# Fitting a minibinder to a Conexibacter PAS domain-containing protein

A site made of β-strands and proline-rich loops poses a mixed chemical problem. Exposed backbone needs hydrogen-bond partners, proline rings offer mostly nonpolar surface, and charged side chains are costly to bury without compensation. An 87-residue minibinder faced such a site on a PAS domain-containing protein from Conexibacter.

Target sequence: MSSSRAHLQLVPSTAEAARPHRWFCGRCGSPSPHGHVPPPFSRGCETCGLGILVEAPADLAPAPGDAFLLVDRTLAVQTLSDAAAQLLGVDAAAAVGRPVAELLCAADAEAPGAEPLGAAIMHAAGGEDEPLHVTVRPADVFGVRMRLRVGACGPPRAALLVVE

Starting binder: HRILNYRLHLYLPNEDGVRKDYTVLAEAPEDMSIDEILDQALEFVADRFGDDGGTYWVYAAIDLIEDGIVVGQVLKVKRFTVTRRHR

Backbone model:
């Protein structure tokens, strides 16, 4: 319709451009066999057959067997690893699409006004590059506490939550 | 009449594994299509390639931002070819 132009502004490049990244399966954590970038339209995981390859900084990315989740900017679970499903006592397939708060709470979830898990997820899924750490528990278990590292992954952009 | 705010995260690897990675903020009329916004953003960042002309795969995440919050996202995958600039 219009031949108008958008007003464009480049976000300045930072030292994060030197940070190593790797592709891995968002379901099982297996590293991509393709090295840097999967071939176009070949992002299916050949190891588990269930996941899609995503990218994250190498120091954030999970190892195979780690407990981790991907959560989108609506706070819905996109996927979780088998280790996370076992840890949380849920069926991995049934967890997809559920609000993350049904599965995980911040350890101080009963503190008034605080929502550090949701804030960390929004920070990561909103495209902020700095990872955050949050102490959490399974929503239905009071005596278990875990530290998560939370950072960005994609595409599509999501929050990667890895149990440490 | 209304101006919408977008954030585009552009991953531009080529077949040799070289990656160019840009984040672009865009203010665009509400009737401008996402494809046009993406094309303008790609031309904008292409000016920064220097002698790195070539063909790239573009993985683009285009976020619609309202009041500082991502309220929508569109994903695009396309081929993008840059010829060298000599003028």
């Amino acid at each position: 319709m219009s031949s108008s132009r958008a007003h464009l502004q480049l976000v300045p490049s930072t030292a994060e451009a030197a940070r190593p990244h790797r592709w891995f399966c968002g379901r099982c954590g297996s590293p991509s066999p393709h090295g840097h970038v999967p071939p176009p339209f070949s992002r299916g995981c050949e190891t588990c057959g269930l996941g899609i390859l995503v990218e994250a900084p190498a120091d954030l990315a999970p190892a195979p067997g780690d407990a981790f989740l991907l959560v989108d900017r609506t706070l819905a679970v996109q996927t979780l690893s088998d280790a996370a499903a076992q840890l949380l006592g849920v069926d991995a397939a049934a967890a997809v699409g559920r609000p993350v708060a049904e599965l995980l709470c911040a350890a101080d979830a009963e503190a008034p006004g605080a929502e550090p898990l949701g804030a960390a997820i929004m920070h990561a899924a909103g495209g902020e590059d700095e990872p955050l750490h949050v102490t959490v528990r399974p929503a239905d278990v009071f005596g278990v506490r875990m530290r998560l590292r939370v950072g960005a992954c994609g595409p599509p952009r999501a929050a990667l939550l890895v149990v440490e | 009449h209304r101006i919408l705010n977008y954030r585009l995260h552009l991953y531009l690897p080529n077949e040799d594994g070289v990656r160019k990675d840009y984040t672009v903020l865009a203010e665009a009329p509400e009737d401008m299509s996402i494809d046009e916004i993406l094309d303008q953003a790609l031309e904008f960042v292409a000016d920064r390639f220097g002698d790195d002309g070539g063909t790239y795969w573009v993985y683009a995440a285009i976020d619609l931002i309202e009041d500082g919050i991502v309220v929508g996202q569109v994903l695009k995958v396309k081929r993008f070819t840059v010829t060298r600039r000599h003028r």

Nothing here was made or tested in the lab, so all structures and binding effects are predictions. Each mutant was built on the best design so far, called the working design. The starting binder had no reliably modelled position on the target.

## P13L/D63E

Predicted binding improved with P13L/D63E, and this mutant became the working design. It settled into a defined pose, with Leu13, on the binder's first strand, against the target's Trp23 and Val37. Glu63, on the third strand, only grazed target Arg73. Leucine offers a flexible hydrophobic side chain and restores the backbone NH that proline lacks. That makes it the likelier contributor, although the two substitutions were never separated.

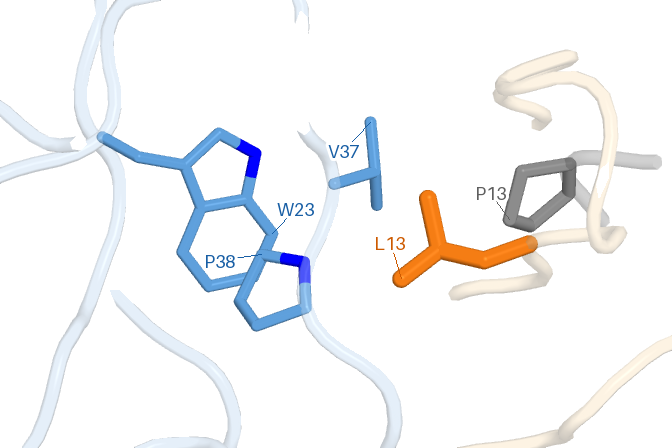
P13L near target Trp23, Val37 and Pro38, with the old side chain in gray, the new one in orange and the target's residues in blue. Throughout, dashed lines are the polar contacts of just the one model drawn; the text follows the consensus of the predictions, so the two can differ.

## Q40I

The modelled interaction was essentially unaffected by Q40I, so the working design stayed as it was. Gln40, on the binder's helix, had hydrogen-bonded to the backbone of target Ser4 and Ala6 and rested against Arg5. Isoleucine gave these up and leaned on target Leu8. Meanwhile, the binder's Pro29 and Asp31 picked up target Arg5, the latter through a salt bridge. Gains and losses seem to have cancelled.

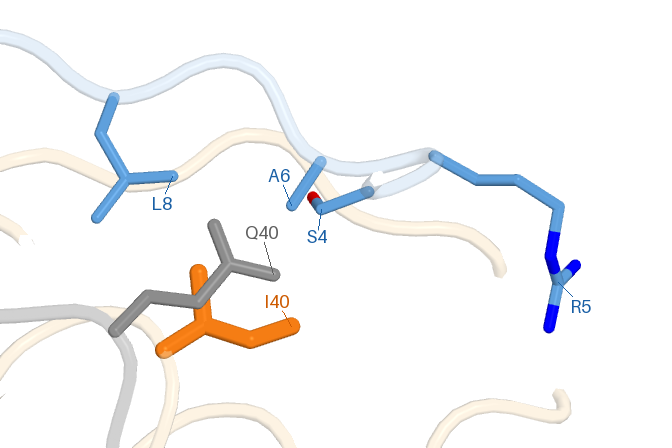
Q40I beside target Ser4, Arg5, Ala6 and Leu8.

## L25P/F44W

L25P/F44W was predicted to be severely detrimental and was dropped. Leu25, on the binder's second strand, had paired backbone to backbone with target Gln9 and touched Val11. Phe44, on the helix, had covered target Leu8, Gln9 and Leu10. The mutant had no dependable pose. Proline cannot donate a backbone hydrogen bond and fits strands poorly, making it a suspect, but this pair alone could not assign blame.

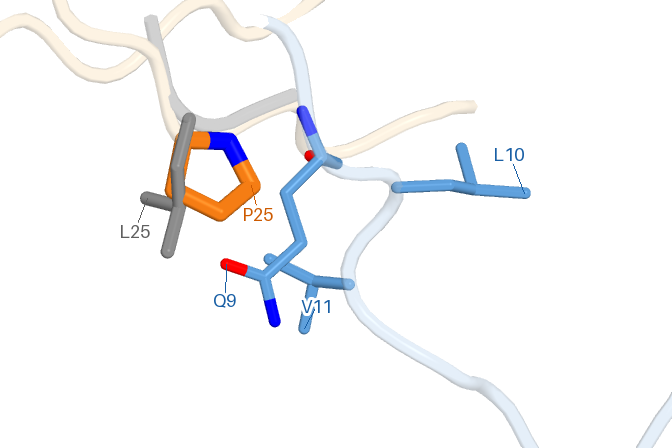
L25P overlaid on the earlier design's pose, with target Gln9, Leu10 and Val11.

## E27L/R48K

With E27L/R48K in place, the modelled binder engaged the target about as well as the working design did, and neither substitution was kept. Binder position 27, on the second strand, held its hydrogen bond to target His7, a main-chain bond that leucine can make as readily as glutamate. On the helix, Lys48 lay against target Leu10 as Arg48 had, plausibly because both have long aliphatic stems.

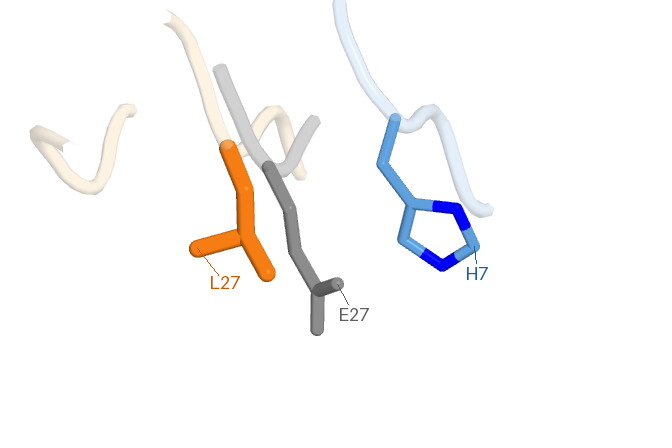
E27L next to target His7.

## R7Y/V45W

R7Y/V45W brought no real change in expected binding and was set aside. Neither arginine nor tyrosine at position 7, on the binder's first strand, made a lasting contact. Helix residue Val45 had brushed target Leu10, whereas Trp45 found no steady partner. Nearby contacts were reshuffled, with the binder's Phe49 replacing Arg48 against target Leu10, for example. The added aromatic rings apparently had nothing to grip.

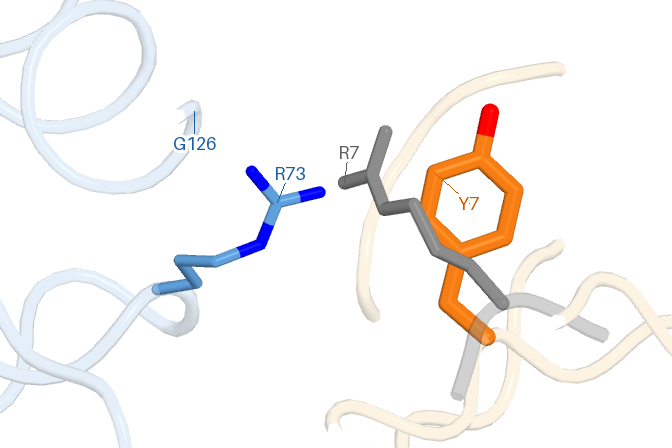
R7Y with target Arg73 and Gly126.

## F44W

Computed binding improved greatly with F44W alone, which joined the working design. Tryptophan covered the same target residues as phenylalanine, Leu8, Gln9 and Leu10, but its larger ring probably filled the space between helix and target strand more fully. Farther away, the binder's Tyr11 gained a contact with target Arg157, and its Tyr59 with target Pro156, suggesting better seating overall. The result also pointed to L25P as the source of the earlier double mutant's collapse.

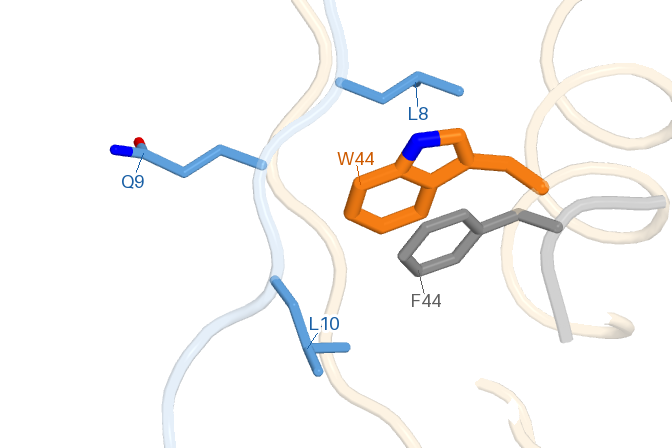
F44W against target Leu8, Gln9 and Leu10.

## D21F

The predicted interaction benefited from D21F, and it was carried forward. Asp21, on the binder's second strand, had formed a salt bridge with target Arg157. Phenylalanine instead packed against that arginine and against target Ala15 and Ala17, while the binder's Arg19 also gained contact with Ala17. An exposed salt bridge competes with water, so a ring covering both the alanines and the arginine may have been worth more.

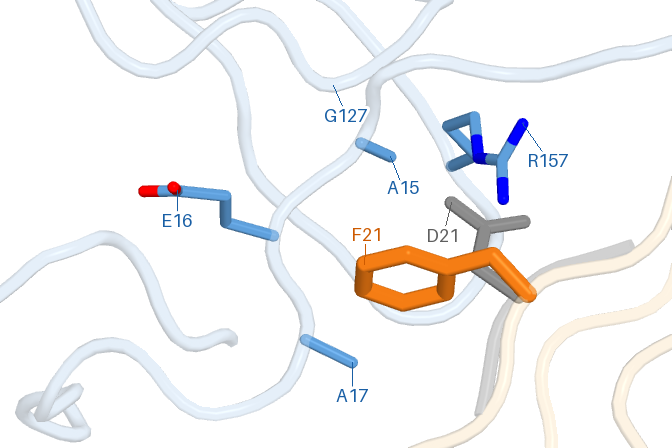
D21F among target Ala15, Glu16, Ala17 and Arg157.

## Y11W/W57L

For predicted binding, Y11W/W57L was highly damaging, and it was discarded. Tyr11, on the binder's first strand, had hydrogen-bonded to target Glu55 and lain along the stretch from Gly154 to Arg157. Trp57, on the third strand, had rested on target Pro40 and Phe41. No reliable pose survived. Tryptophan lacks tyrosine's hydroxyl, and leucine lacks a broad face to lay against proline, so either substitution or both could have been responsible.

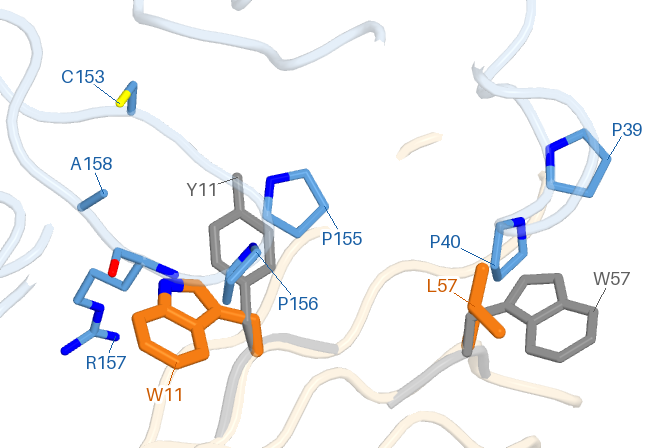
Y11W/W57L overlaid on the earlier design's pose, with target Pro39, Pro40, Pro155, Pro156 and Arg157.

## R19S/W44M

With R19S/W44M, the target was predicted to be engaged far less well, and the working design stood. The binder's Arg19, on the second strand, had formed a salt bridge with target Glu55, hydrogen-bonded to the backbone of Ala17 and packed on His21. Serine is short and uncharged, while methionine removed the helix's ring from target Leu8, Gln9 and Leu10. The pose became uncertain, and the two losses could not be disentangled.

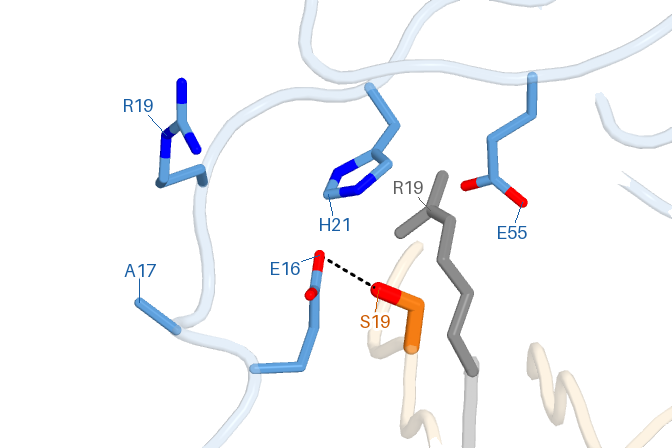
R19S near target Ala17, His21 and Glu55.

## N14R/E27D

N14R/E27D increased the expected binding, and both substitutions were retained. Local contacts did not explain why. On the binder's first strand, Arg14 only skimmed target Val37, as Asn14 had, and on the second, Asp27 kept the backbone bond to target His7. The gains appeared elsewhere: binder Arg19 hydrogen-bonded to target His21, and binder Glu63 formed a salt bridge with target Arg73. A small shift in pose is possible, but neither substitution could be credited alone.

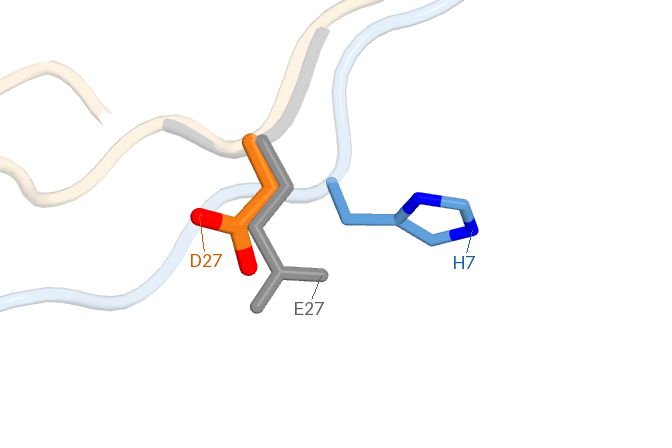
E27D beside target His7.

## Y59W

Modelled binding worsened with Y59W, so tyrosine stayed. From the binder's third strand, Tyr59 had spanned two target loops, touching Pro40 on one and Pro155 and Pro156 on the other. Tryptophan kept the latter pair but lost Pro40, and the binder's Phe21 lost target Ala15. The bulkier ring seems to have fitted less well between the loops.

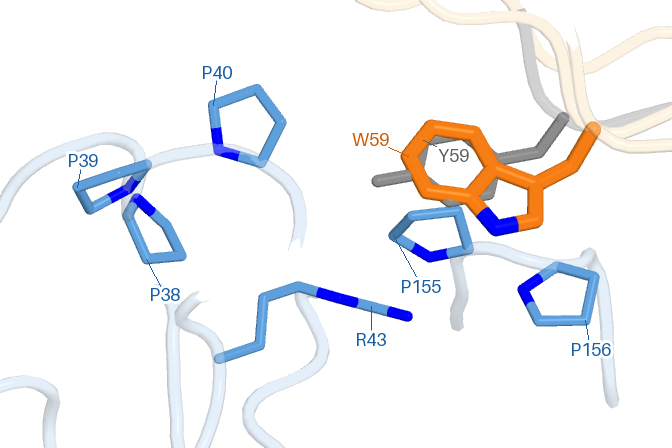
Y59W among target Pro40, Pro155 and Pro156.

## A26L/V77R

The computed interaction suffered badly with A26L/V77R, and the pair was rejected. Ala26, amid the binder's pairing strand, had lightly touched target His7 and Leu8. Val77, on the fourth strand, had sat against target Pro40. The mutant could not be placed with confidence. Leucine may have crowded the paired strands, or arginine may have brought charge into a nonpolar contact.

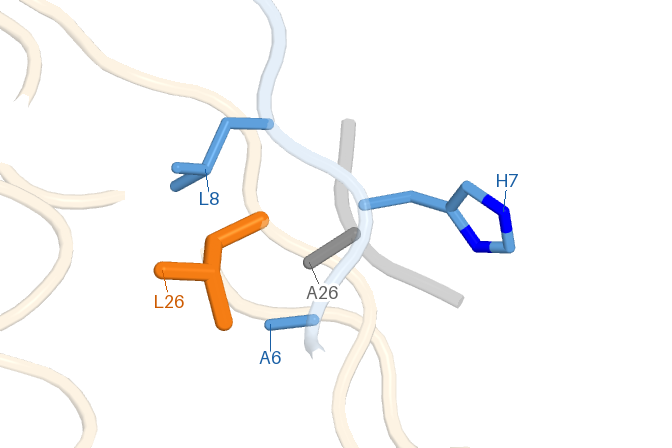
A26L near target Ala6, His7 and Leu8.

## R19T/Q40E

R19T/Q40E was strongly detrimental to predicted binding and was not kept. Again no trustworthy pose emerged. Threonine lacks the reach and charge with which binder Arg19 had joined target Ala17, His21 and Glu55. Glutamate lacks the amide NH₂ that Gln40 could offer the backbone of target Ser4 and Ala6. Since isoleucine had been tolerated at position 40, losing Arg19 is the likelier cause, though the new negative charge may also have hurt.

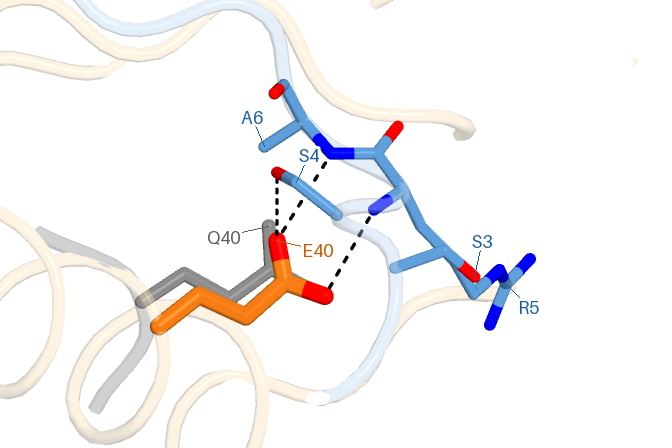
Q40E beside target Ser3, Ser4, Arg5 and Ala6.

## P29V

With P29V, predicted engagement roughly matched that of the working design, which was left unchanged. Pro29, at the end of the binder's second strand, had packed on target Ser3. Valine made only a glancing contact with Ser4, while binder Met32 gained one with target Ala6. This edge of the interface appeared able to rearrange at little cost.

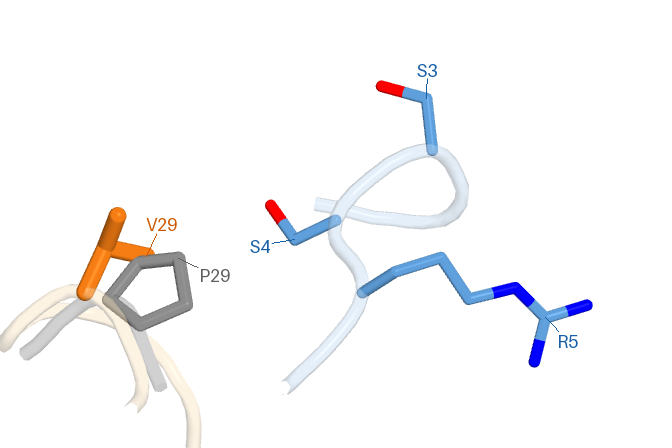
P29V near target Ser3, Ser4 and Arg5.

## E36K

E36K left expected binding about where it was and was not adopted. Glutamate and lysine on the binder's helix both made only marginal contact with target Ser4. With no charged partner in contact, reversing the charge evidently mattered little.

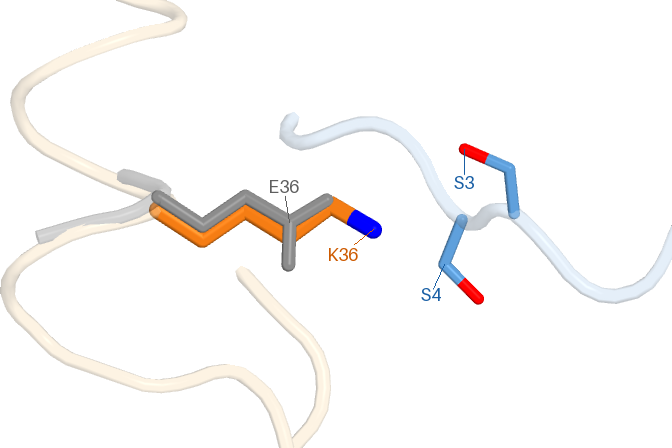
E36K beside target Ser3 and Ser4.

## What this target wants from a binder

The best design combined P13L, N14R, D21F, E27D, F44W and D63E. It had a confidently modelled interface and was predicted to bind far better than the starting binder.

Final binder: HRILNYRLHLYLLREDGVRKFYTVLADAPEDMSIDEILDQALEWVADRFGDDGGTYWVYAAIELIEDGIVVGQVLKVKRFTVTRRHR

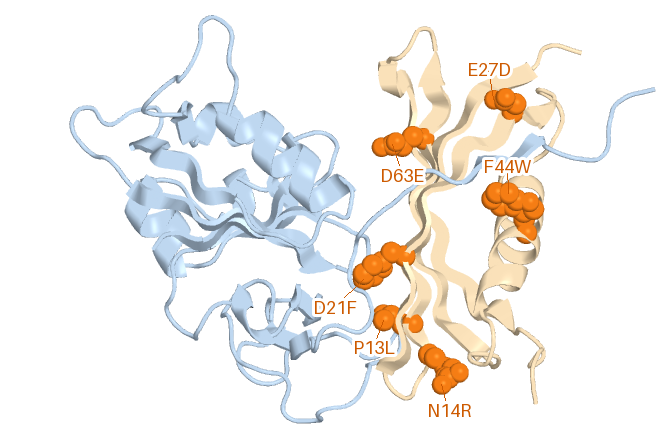
The final complex, with the target in pale blue, the binder in pale orange and side chains that differ from the start as orange spheres.

The predictions favored a binder strand whose positions 23, 25 and 27 paired with the backbone of target Val11, Gln9 and His7. Around it, the best-supported side chains were Trp44 over target Leu8 to Leu10, Phe21 against target Ala15, Ala17 and Arg157, and Tyr59 between the target's proline loops.

Other preferences rested on paired substitutions and were less certain. The models favored hydrophobic Leu13 against target Trp23 and Val37, Trp57 and Val77 against target Pro40, and Tyr11 and a long, positive Arg19 to meet target Glu55. Binder Glu63 supplied a countercharge for target Arg73.

The predictions argued against proline within the pairing strand and tryptophan at binder position 59, and more tentatively against shortening Arg19, enlarging Ala26 or charging position 77. Substitutions at the fringe, at binder positions 29 and 36, made little difference. Larger rings were favored only where the target offered a surface that fitted them.